The binder, an antibody Fv, covers a patch where several helices and the loops between them meet. Oily and aromatic side chains line much of it, acidic residues are scattered through it, and a few histidines sit among them. The target is cytochrome b-c1 complex subunit 7 from Tetranychidae, the spider mites; the parent complex belongs to the mitochondrial respiratory chain.

Target sequence: MRLFRTLLYKVTAEDTSKATLGRLMFKLNEYCKFGLYHDDVYPDEEHEAVTREAVRRLPSEIYHARNFRHIQAMQLDIQKEYLPENQWTSYEDDLKNGRYLQPYIKEVTAELKEREDWEKNHMK

Starting design, heavy chain then light chain: VH: EVQLVESGGGLVQPGGSLRLSCAASGFTFMVKSMTWVRQAPGKGLEWVSYIRNFGGSTYYADSVKGRFTISRDNSKNTLYLQMNSLRAEDTAVYYCARSKAWSPSSRLSVWGQGTLVTVSS VL: DIQMTQSPSSLSASVGDRVTITCQASQDIGGSLNWYQQKPGKAPKLLIYDADTLRTGVPSRFSGSGSGTDFTFTISSLQPEDIATYYCQQSGIFEWTFGQGTKVEIK

Modelled complex:
């Protein structure tokens, strides 16, 4: 974390007129160089059952596109390469399209809470 | 279910070598950073090494730097620790652990059961 | 290196007691501190991350607080299954370091 603060300080000092903190953090994360979106990478590991169910609920087109991005990233990793820079995920595209799992994660999470609340109310 | 299983521990003489493996299942291994932590018998936890996803940057504790090499094979969902020039003080249970994705964040949400490495003459 | 000092190194308490463990960093680490529980013969288990965020599935009797250099871990009502050694860990700077551990026992 301190190493990131040092890098952010240097980047911020040189780029303060161009970038928000969100854009700087996006550049540091590098997943864009593999053509990945945020939700290809960051659905939280401590909620694996929720994430797995959310993925199961994805529309078919989005689900297959997600699988393609993972396969492509694996192939690039094996080859020790990145995509050409003009094919990297843009920050704007990631904001618009990269949170595609969040509605489903929210839905599954709410269903689990509703079941938990029902069970508490009916245990007596 | 998310699972990490270490293997490759055993008894080795000082100056010897061992290679530890950690098999991962139940999650997308290639997008997660991975860590080795060790625990000497009756002692606390000690961070050993970290590797970023996609075979990226590697980091080592000073106590093992130059002797240990962390690596991963994302096509096999396997993390490795090559341990050379082993010393008695390397005797420990070695755990692999899953780190937060894409970040040097160290929170270790999933741990294996550990594999014992004993270095003695 | 950032040194992490836990207090106490061990404690005994009765079921239902409030238990408090402290962790002090030798440098400011912001909120980059995690707490782990390790039962005998088992791997550590993450309970709390980023100083105060309770991991999903961890009982609400566990809590954490603090920032900068001083951090606190609390069990509001000790249960028999909470017998374990508890470790803090800073996650701000490599080398990541753990406290020496606090062994919690039932009287």
């Amino acid at each position: 974390m301190r190493l990131f603060r040092t890098l952010l300080y240097k980047v911020t000092a040189e780029d303060t007129s161009k970038a928000t903190l969100g854009r700087l953090m996006f550049k540091l994360n590098e997943y864009c160089k593999f053509g990945l979106y945020h939700d290809d990478v960051y659905p939280d590991e401590e909620h694996e059952a929720v994430t797995r169910e959310a993925v199961r609920r994805l529309p078919s087109e989005i689900y297959h596109a997600r699988n393609f991005r993972h396969i492509q990233a694996m192939q690039l990793d094996i080859q020790k390469e990145y995509l050409p820079e003009n094919q990297w995920t843009s920050y704007e595209d990631d904001l618009k399209n990269g949170r595609y799992l969040q509605p489903y994660i929210k839905e599954v999470t709410a269903e689990l809470k509703e079941r938990e609340d029902w069970e508490k109310n009916h245990m007596k | 279910e998310v699972q990490l299983v270490e293997s490759g521990g055993g008894l080795v003489q000082p100056g010897g070598s061992l290679r530890l493996s950690c098999a991962a299942s139940g999650f997308t291994f290639m997008v997660k950073s991975m860590t080795w932590v060790r625990q000497a018998p009756g002692k606390g936890l000690e961070w050993v090494s970290y590797i970023r996803n996609f075979g990226g940057s590697t980091y080592y504790a000073d106590s093992v730097k130059g002797r240990f090499t962390i690596s991963r094979d994302n096509s096999k969902n396997t993390l490795y620790l090559q341990m050379n020039s082993l010393r008695a003080e390397d005797t420990a249970v070695y755990y692999c652990a899953r780190s937060k994705a894409w970040s040097p964040s160290s929170r270790l949400s999933v741990w294996g059961q550990g594999t014992l490495v004993t270095v003695s003459s | 290196d950032i040194q992490m000092t836990q207090s106490p190194s061990s404690l005994s308490a009765s079921v239902g007691d409030r238990v408090t463990i402290t962790c002090q960093a030798s440098q400011d680490i912001g909120g980059s501190l995690n707490w782990y529980q390790q039962k005998p013969g088992k791997a550590p288990k993450l309970l709390i991350y980023d100083a105060d965020t309770l991991r999903t599935g961890v009982p609400s009797r566990f809590s954490g607080s603090g920032s900068g250099t001083d951090f606190t871990f609390t069990i509001s009502s000790l249960q028999p299954e909470d017998i374990a050694t508890y470790y803090c860990q800073q996650s701000g700077i490599f080398e990541w370091t753990f406290g020496q551990g606090t062994k919690v026992e039932i009287k």

The oily part of the patch includes target Met25, Phe26, Phe34, Leu36 and Met74, and the acidic part includes target Glu45, Glu46, Glu48 and Asp77. Binder residues are numbered straight along each chain. Everything reported here, poses and effects alike, comes from computer-predicted structures judged at the binding interface, not from experiments. The starting design has no settled pose on the target, so its own contacts cannot be read. It is the first baseline.

The first candidate carries heavy-chain Met30→Leu/Trp102→Tyr, in CDR-H1 and CDR-H3. It scores above the baseline and replaces it. Leu30 now lies against target Ala73, Met74 and Asp77, while Tyr102 rests on target Asn29 and Tyr42. A compact oily residue probably suits the Ala73–Met74 surface, but the two substitutions are not separated.

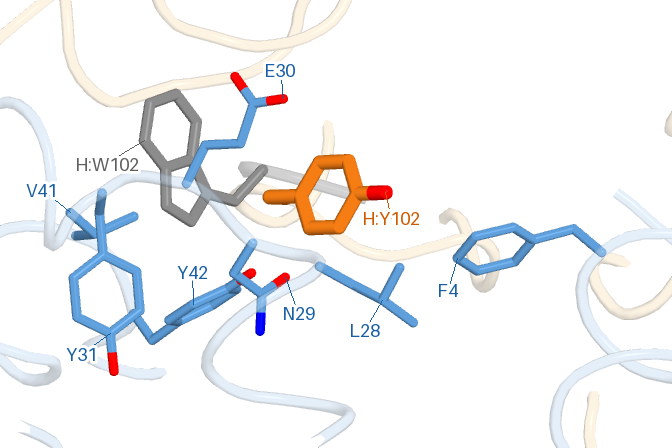
Heavy-chain Trp102→Tyr, old side chain in gray and new one in orange, near target Asn29, Tyr31 and Tyr42 in blue. Each close-up shows one of several predicted models, with close polar atoms joined by dashes; only those that persist from model to model count as bonds in the text.

Next come heavy-chain Phe54→Tyr/Arg98→Tyr, in CDR-H2 and CDR-H3. Predicted binding is unchanged, and the baseline stays. Phe54 sits on target Phe34 and Leu36; in a shifted pose, Tyr54 hydrogen-bonds to target His70 and packs against Ala73, Met74 and Asp77. Arg98 gives up a salt bridge with target Glu48 for a tyrosine hydrogen bond to the same residue. New contacts seem to offset lost ones, including a salt bridge gained between heavy-chain Lys32 and Glu48.

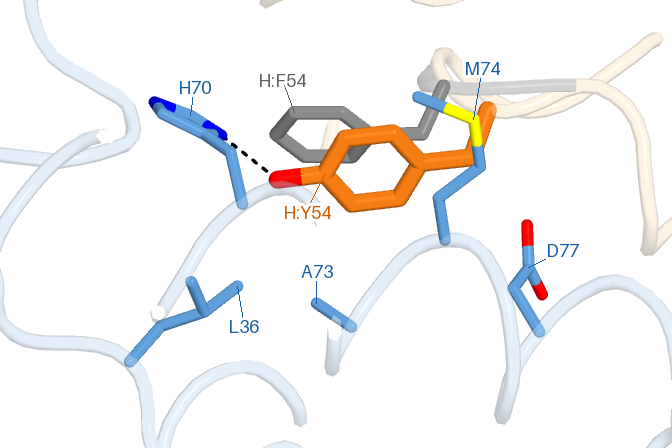
Heavy-chain Phe54→Tyr near target His70, Ala73, Met74 and Asp77, with the old binder laid onto the new pose.

Another candidate combines heavy-chain Phe54→Ile/Tyr102→Leu/Arg107→Lys. It is predicted to bind worse, so none of the three is kept. In the baseline, Phe54 covers target Phe34 and Leu36, Tyr102 covers Asn29 and Tyr42, and Arg107 touches Glu46 only lightly. The new model has no settled pose, so replacement contacts cannot be read. Losing two aromatic rings may matter, though the blame cannot be divided.

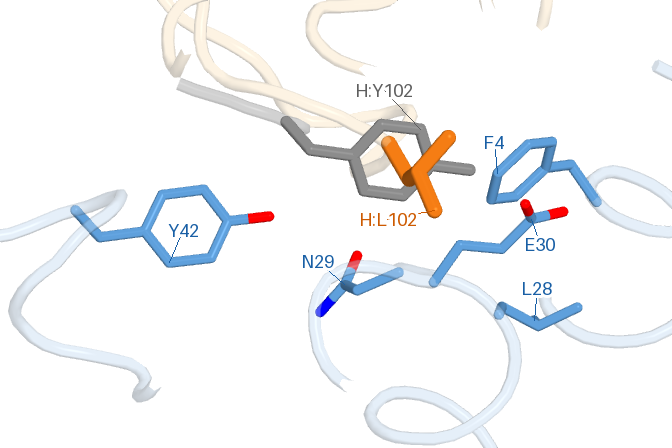
Heavy-chain Tyr102→Leu near target Phe4, Leu28, Asn29 and Tyr42.

Heavy-chain Thr28→Ile/Ser103→Tyr is then joined with light-chain Ser32→Tyr. This candidate is predicted to bind better and becomes the baseline. Ile28 stays against target His70, as Thr28 did. Tyr103 trades a light touch on target Tyr42 for equally light ones on Met1 and Met25, and light-chain Tyr32, in CDR-L1, now grazes Met1 and Arg2. The pose shifts, and light-chain Arg55 gains a salt bridge with target Glu46, a likely contributor given the opposite charges.

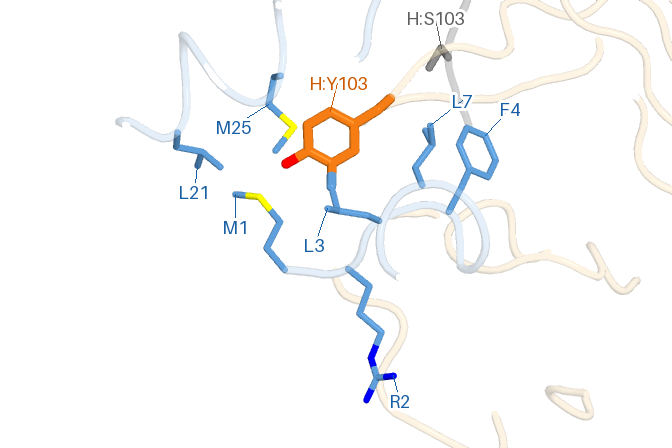
Heavy-chain Ser103→Tyr near target Met1, Phe4, Leu21 and Met25.

Heavy-chain Lys32→Arg is tried with light-chain Tyr32→Asn/Gly92→Asp. Predicted binding is about unchanged, and the baseline stands. Lys32 hydrogen-bonds to the backbone of target Val41 and forms a salt bridge with Glu45; Arg32 only grazes Val41, Glu45 and Glu48. Light-chain Asn32 lightly touches target Arg5, and Asp92 has no steady partner. The salt bridge from light-chain Arg55 to Glu46 also goes, so the contacts alone do not explain the even result.

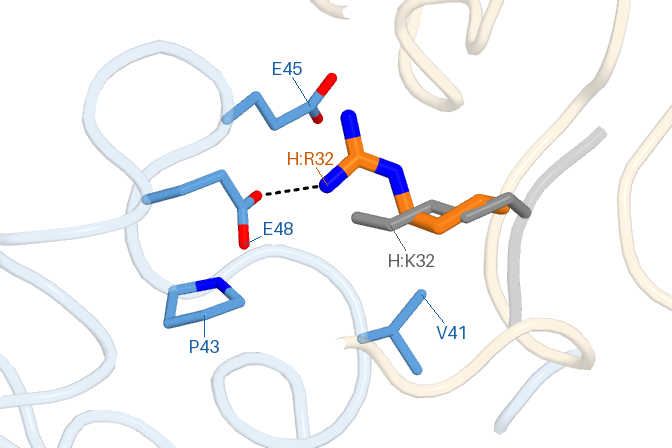
Heavy-chain Lys32→Arg near target Val41, Glu45 and Glu48.

Heavy-chain Arg98→Asn/Tyr102→His changes two CDR-H3 positions. The candidate scores below the baseline and is set aside. Arg98 holds target Glu48 in a salt bridge, whereas Asn98 merely brushes Glu45. His102 keeps its packing on target Tyr42 and swaps Asn29 for Met25. Light-chain Tyr49 and Arg55 also lose their contacts with Glu46. Removing a positive charge from an acidic area is a plausible cause, but His102 may share in it.

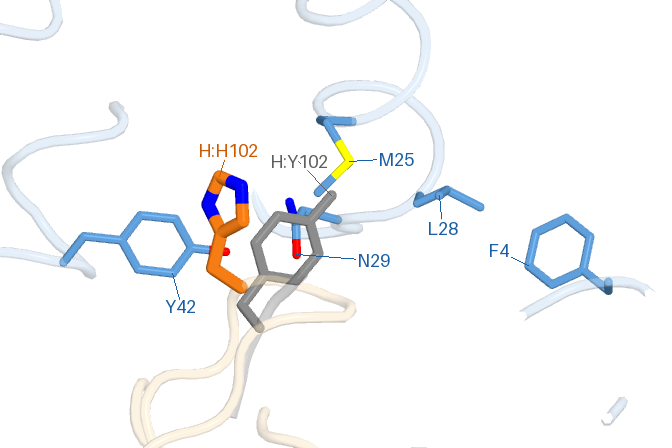
Heavy-chain Tyr102→His near target Met25, Asn29 and Tyr42.

Heavy-chain Leu30→Arg/Arg52→Lys is paired with light-chain Phe94→Leu. It scores far below the baseline and is dropped. Leu30 packs on target Ala73, Met74 and Asp77, while Arg52 and light-chain Phe94 make only light contacts. The new model does not settle on the target. A charged side chain probably fits poorly against Ala73 and Met74, yet the other two substitutions cannot be cleared.

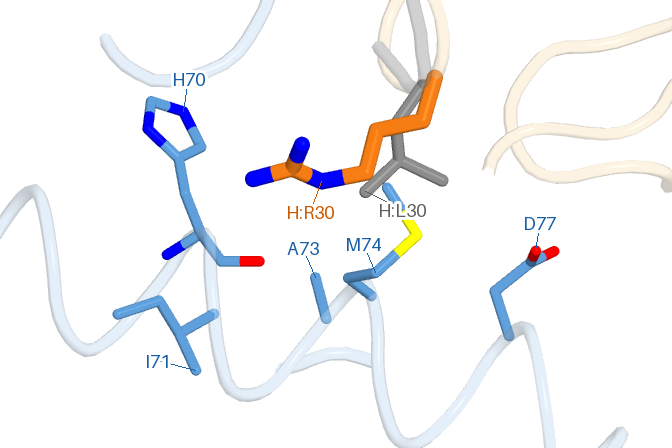
Heavy-chain Leu30→Arg near target His70, Ala73, Met74 and Asp77, with the variant laid onto the earlier design's pose.

Heavy-chain Tyr103→Arg comes with light-chain Asp28→Gly. Predicted binding is unchanged, and the baseline keeps its place. Tyr103 only grazes target Met1 and Met25, and Arg103 finds no steady contact; light-chain position 28 has none before or after. As the pose shifts, heavy-chain Arg107 gains a salt bridge with target Asp44, while light-chain Arg55 keeps packing on Glu46 without its salt bridge. With so little contact at either position, a small effect is reasonable.

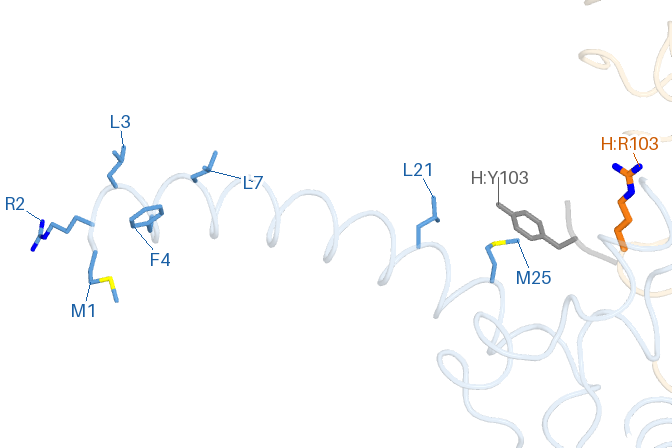
Heavy-chain Tyr103→Arg near target Met1, Phe4, Leu21 and Met25.

The next pair is heavy-chain Asn53→Gln with light-chain Gly30→Ser. The candidate is predicted to stabilize the complex and becomes the baseline. Asn53 brushes target Val41 and Tyr42, whereas the longer Gln53 hydrogen-bonds to Tyr42. Light-chain Ser30 packs on target Tyr9, where glycine has no steady contact. Heavy-chain Tyr102 also reaches Met25, although light-chain Arg55 loses its salt bridge with Glu46. Gln53's extra length may help it reach Tyr42.

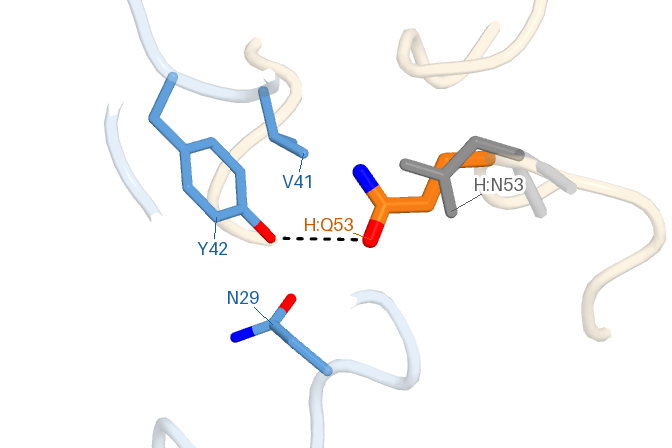
Heavy-chain Asn53→Gln near target Asn29, Val41 and Tyr42.

Heavy-chain Lys32→Leu is combined with light-chain Thr56→Asn. It is predicted to destabilize the complex by a wide margin, and neither substitution is carried forward. Lys32 has its hydrogen bond to the Val41 backbone and its salt bridge with target Glu45; Leu32 only grazes both residues. In CDR-L2, Asn56 keeps packing on target His47 but loses Val50. Leucine cannot pair with Glu45, which probably hurts, though the light-chain change may add to the loss.

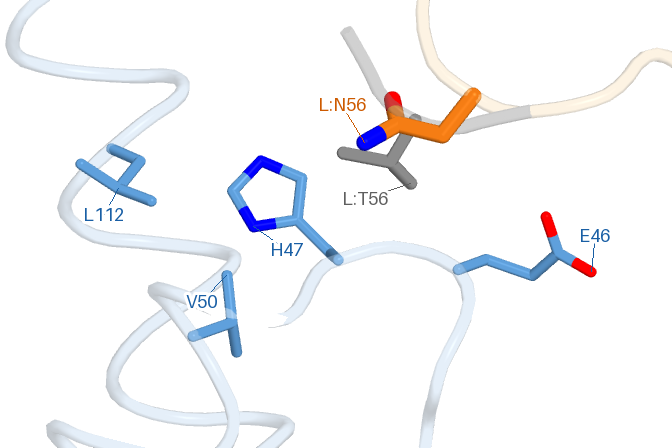
Light-chain Thr56→Asn near target Glu46, His47 and Val50.

Heavy-chain Gly55→Arg/Lys100→Phe follows. Predicted binding is improved, and both residues enter the baseline. Gly55 barely meets target Asp77; Arg55 forms a salt bridge with it, hydrogen-bonds to its backbone and packs on Lys80. Lys100 has no steady contact, while Phe100 packs on target Tyr42 and Glu45. The charge match between Arg55 and Asp77 is a likely benefit, but Phe100 arrives with it.

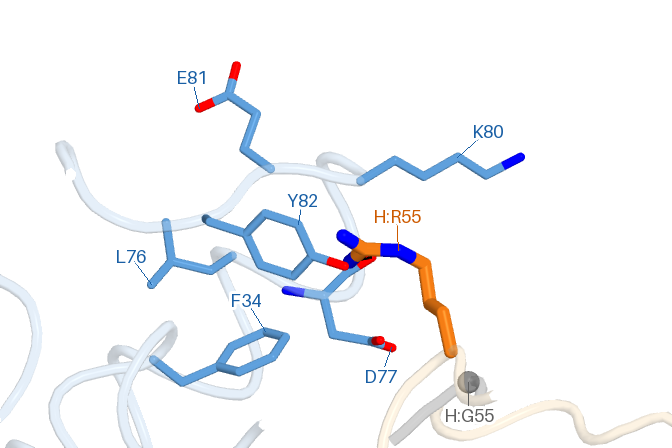
Heavy-chain Gly55→Arg near target Asp77, Lys80, Glu81 and Tyr82.

Heavy-chain Val31→Phe/Pro104→Phe adds two aromatic rings. The candidate scores above the baseline and takes over from it. Val31 touches target Val41; Phe31 spreads across Leu36, Val41 and His70. Phe104 packs on target Met25, where proline has no steady contact. Heavy-chain Tyr102 also gains a hydrogen bond to His38, while Lys32 loses its bond to the Val41 backbone. Broader oily contact probably accounts for part of the gain.

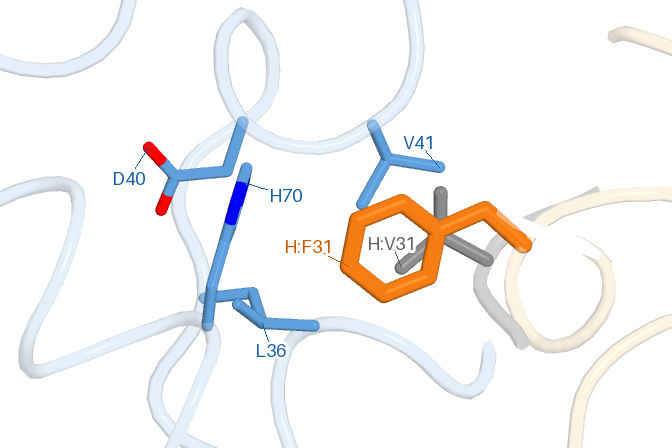
Heavy-chain Val31→Phe near target Leu36, Asp40, Val41 and His70.

Light-chain Gly31→Asp/Glu95→Pro leaves the heavy chain alone. Predicted binding is unchanged, so the baseline is too. Neither position has a steady target contact before or after, which fits the flat result.

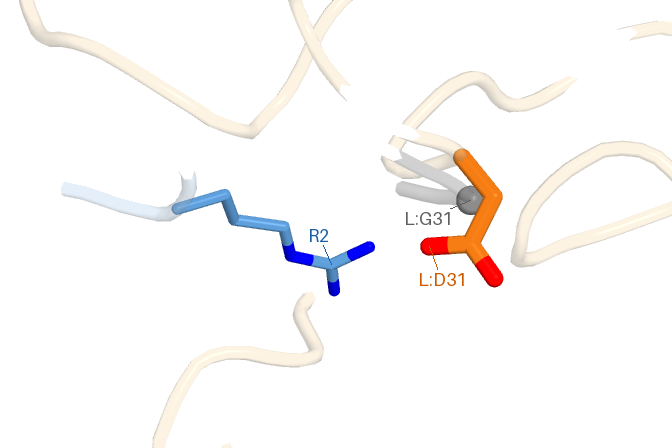
Light-chain Gly31→Asp, with target Arg2 the nearest residue drawn.

Light-chain Gly31→Asp returns, now with light-chain Gly92→Asp. This candidate scores level with the baseline, which remains. Both glycines lack steady contacts, yet Asp31 forms a salt bridge with target Lys10, and Asp92 pairs with and packs on Arg2. Heavy-chain Arg55 also regains its salt bridge with Asp77. The opposite charges match, but the contacts do not explain why these additions bring no predicted gain.

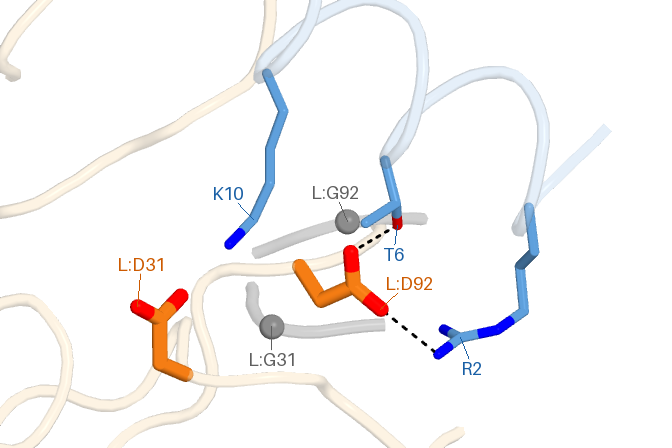
Light-chain Gly31→Asp/Gly92→Asp near target Arg2, Thr6 and Lys10.

Heavy-chain Phe100→Leu/Tyr102→Trp revisits CDR-H3. Predicted binding is again unchanged, and the baseline holds. Phe100 packs on target Glu45, and Leu100 on Asp44. Tyr102 packs on His38 and Tyr42 and hydrogen-bonds to His38; Trp102 instead spreads over Thr16, Met25, Phe26, Asn29, Tyr31 and His38. Meanwhile, heavy-chain Arg98 and Ser109 lose Glu45, and light-chain Arg55 loses Glu46. Wider aromatic packing may be paid for with these polar contacts.

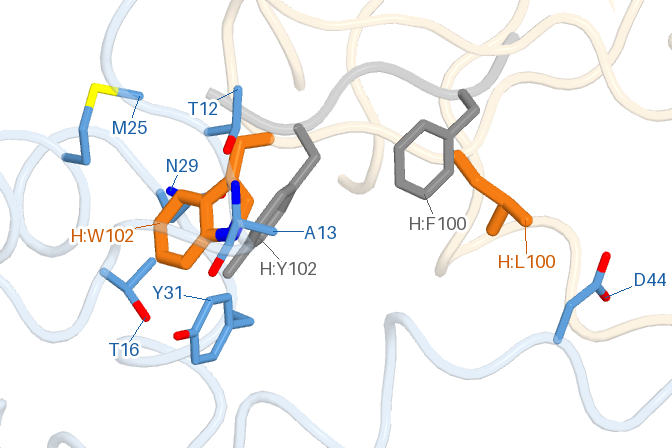
Heavy-chain Phe100→Leu/Tyr102→Trp near target Thr16, Met25, Asn29, Tyr31 and Asp44.

Heavy-chain Ser57→Lys/Leu108→Ile is tested with light-chain Gly31→Asp. The candidate scores about the same as the baseline and is not adopted. None of the three positions has a steady target contact before or after, which fits the small effect. Heavy-chain Arg55 does regain its salt bridge with Asp77, without a predicted benefit.

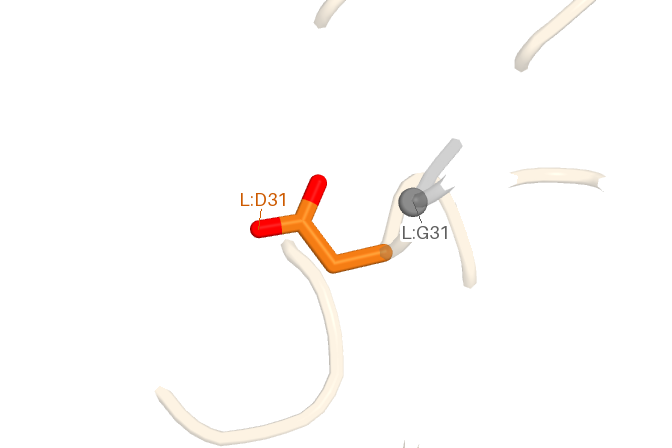
Light-chain Gly31→Asp, where no target residue is close enough to be drawn.

The overall best is therefore the candidate that brought in heavy-chain Phe31 and Phe104, on top of the earlier adopted substitutions. It is predicted to bind far better than the starting design, and its modelled pose is well settled.

Final design, heavy chain then light chain: VH: EVQLVESGGGLVQPGGSLRLSCAASGFIFLFKSMTWVRQAPGKGLEWVSYIRQFRGSTYYADSVKGRFTISRDNSKNTLYLQMNSLRAEDTAVYYCARSFAYYFSSRLSVWGQGTLVTVSS VL: DIQMTQSPSSLSASVGDRVTITCQASQDISGYLNWYQQKPGKAPKLLIYDADTLRTGVPSRFSGSGSGTDFTFTISSLQPEDIATYYCQQSGIFEWTFGQGTKVEIK

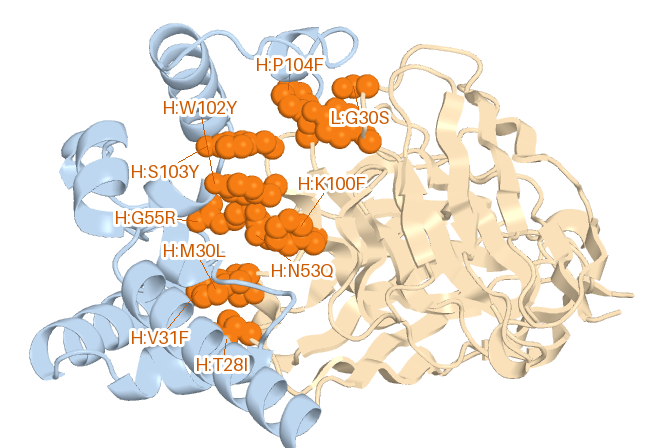
The whole final complex, target in pale blue and binder in pale orange, with side chains that differ from the start shown as orange spheres.

What this target wants, as far as the predictions go, is a heavy chain that joins oily and aromatic packing to well-placed positive charge. In CDR-H1, they favor leucine at 30 against Ala73 and Met74, and phenylalanine at 31 across Leu36, Val41 and His70. Arginine at 30 is best avoided. Position 32 appears to want a positive charge: arginine is tolerated, whereas leucine appears in a much weaker candidate, although the final model shows no firm contact there.

In CDR-H2, an aromatic residue at 54 is the safer choice, with tyrosine about equal to phenylalanine. Gln53 and Arg55 offer polar reach towards Tyr42 and the Asp77–Tyr82 stretch. In CDR-H3, position 102 favors a large aromatic: tyrosine serves well and tryptophan holds level in the later design, while leucine and histidine appear only in weaker candidates. Arg98 answers Glu45 and Glu48; tyrosine can stand in, but asparagine looks risky. Phe104 adds packing on Met25, and position 100 accepts phenylalanine or leucine.

The light chain contributes mainly through Tyr49, Arg55 and Thr56, around Glu46 and His47. Its positions 31 and 92 gain nothing predicted from aspartate, even when new salt bridges form. Most of these substitutions were tested together, so the lessons for single positions remain tentative.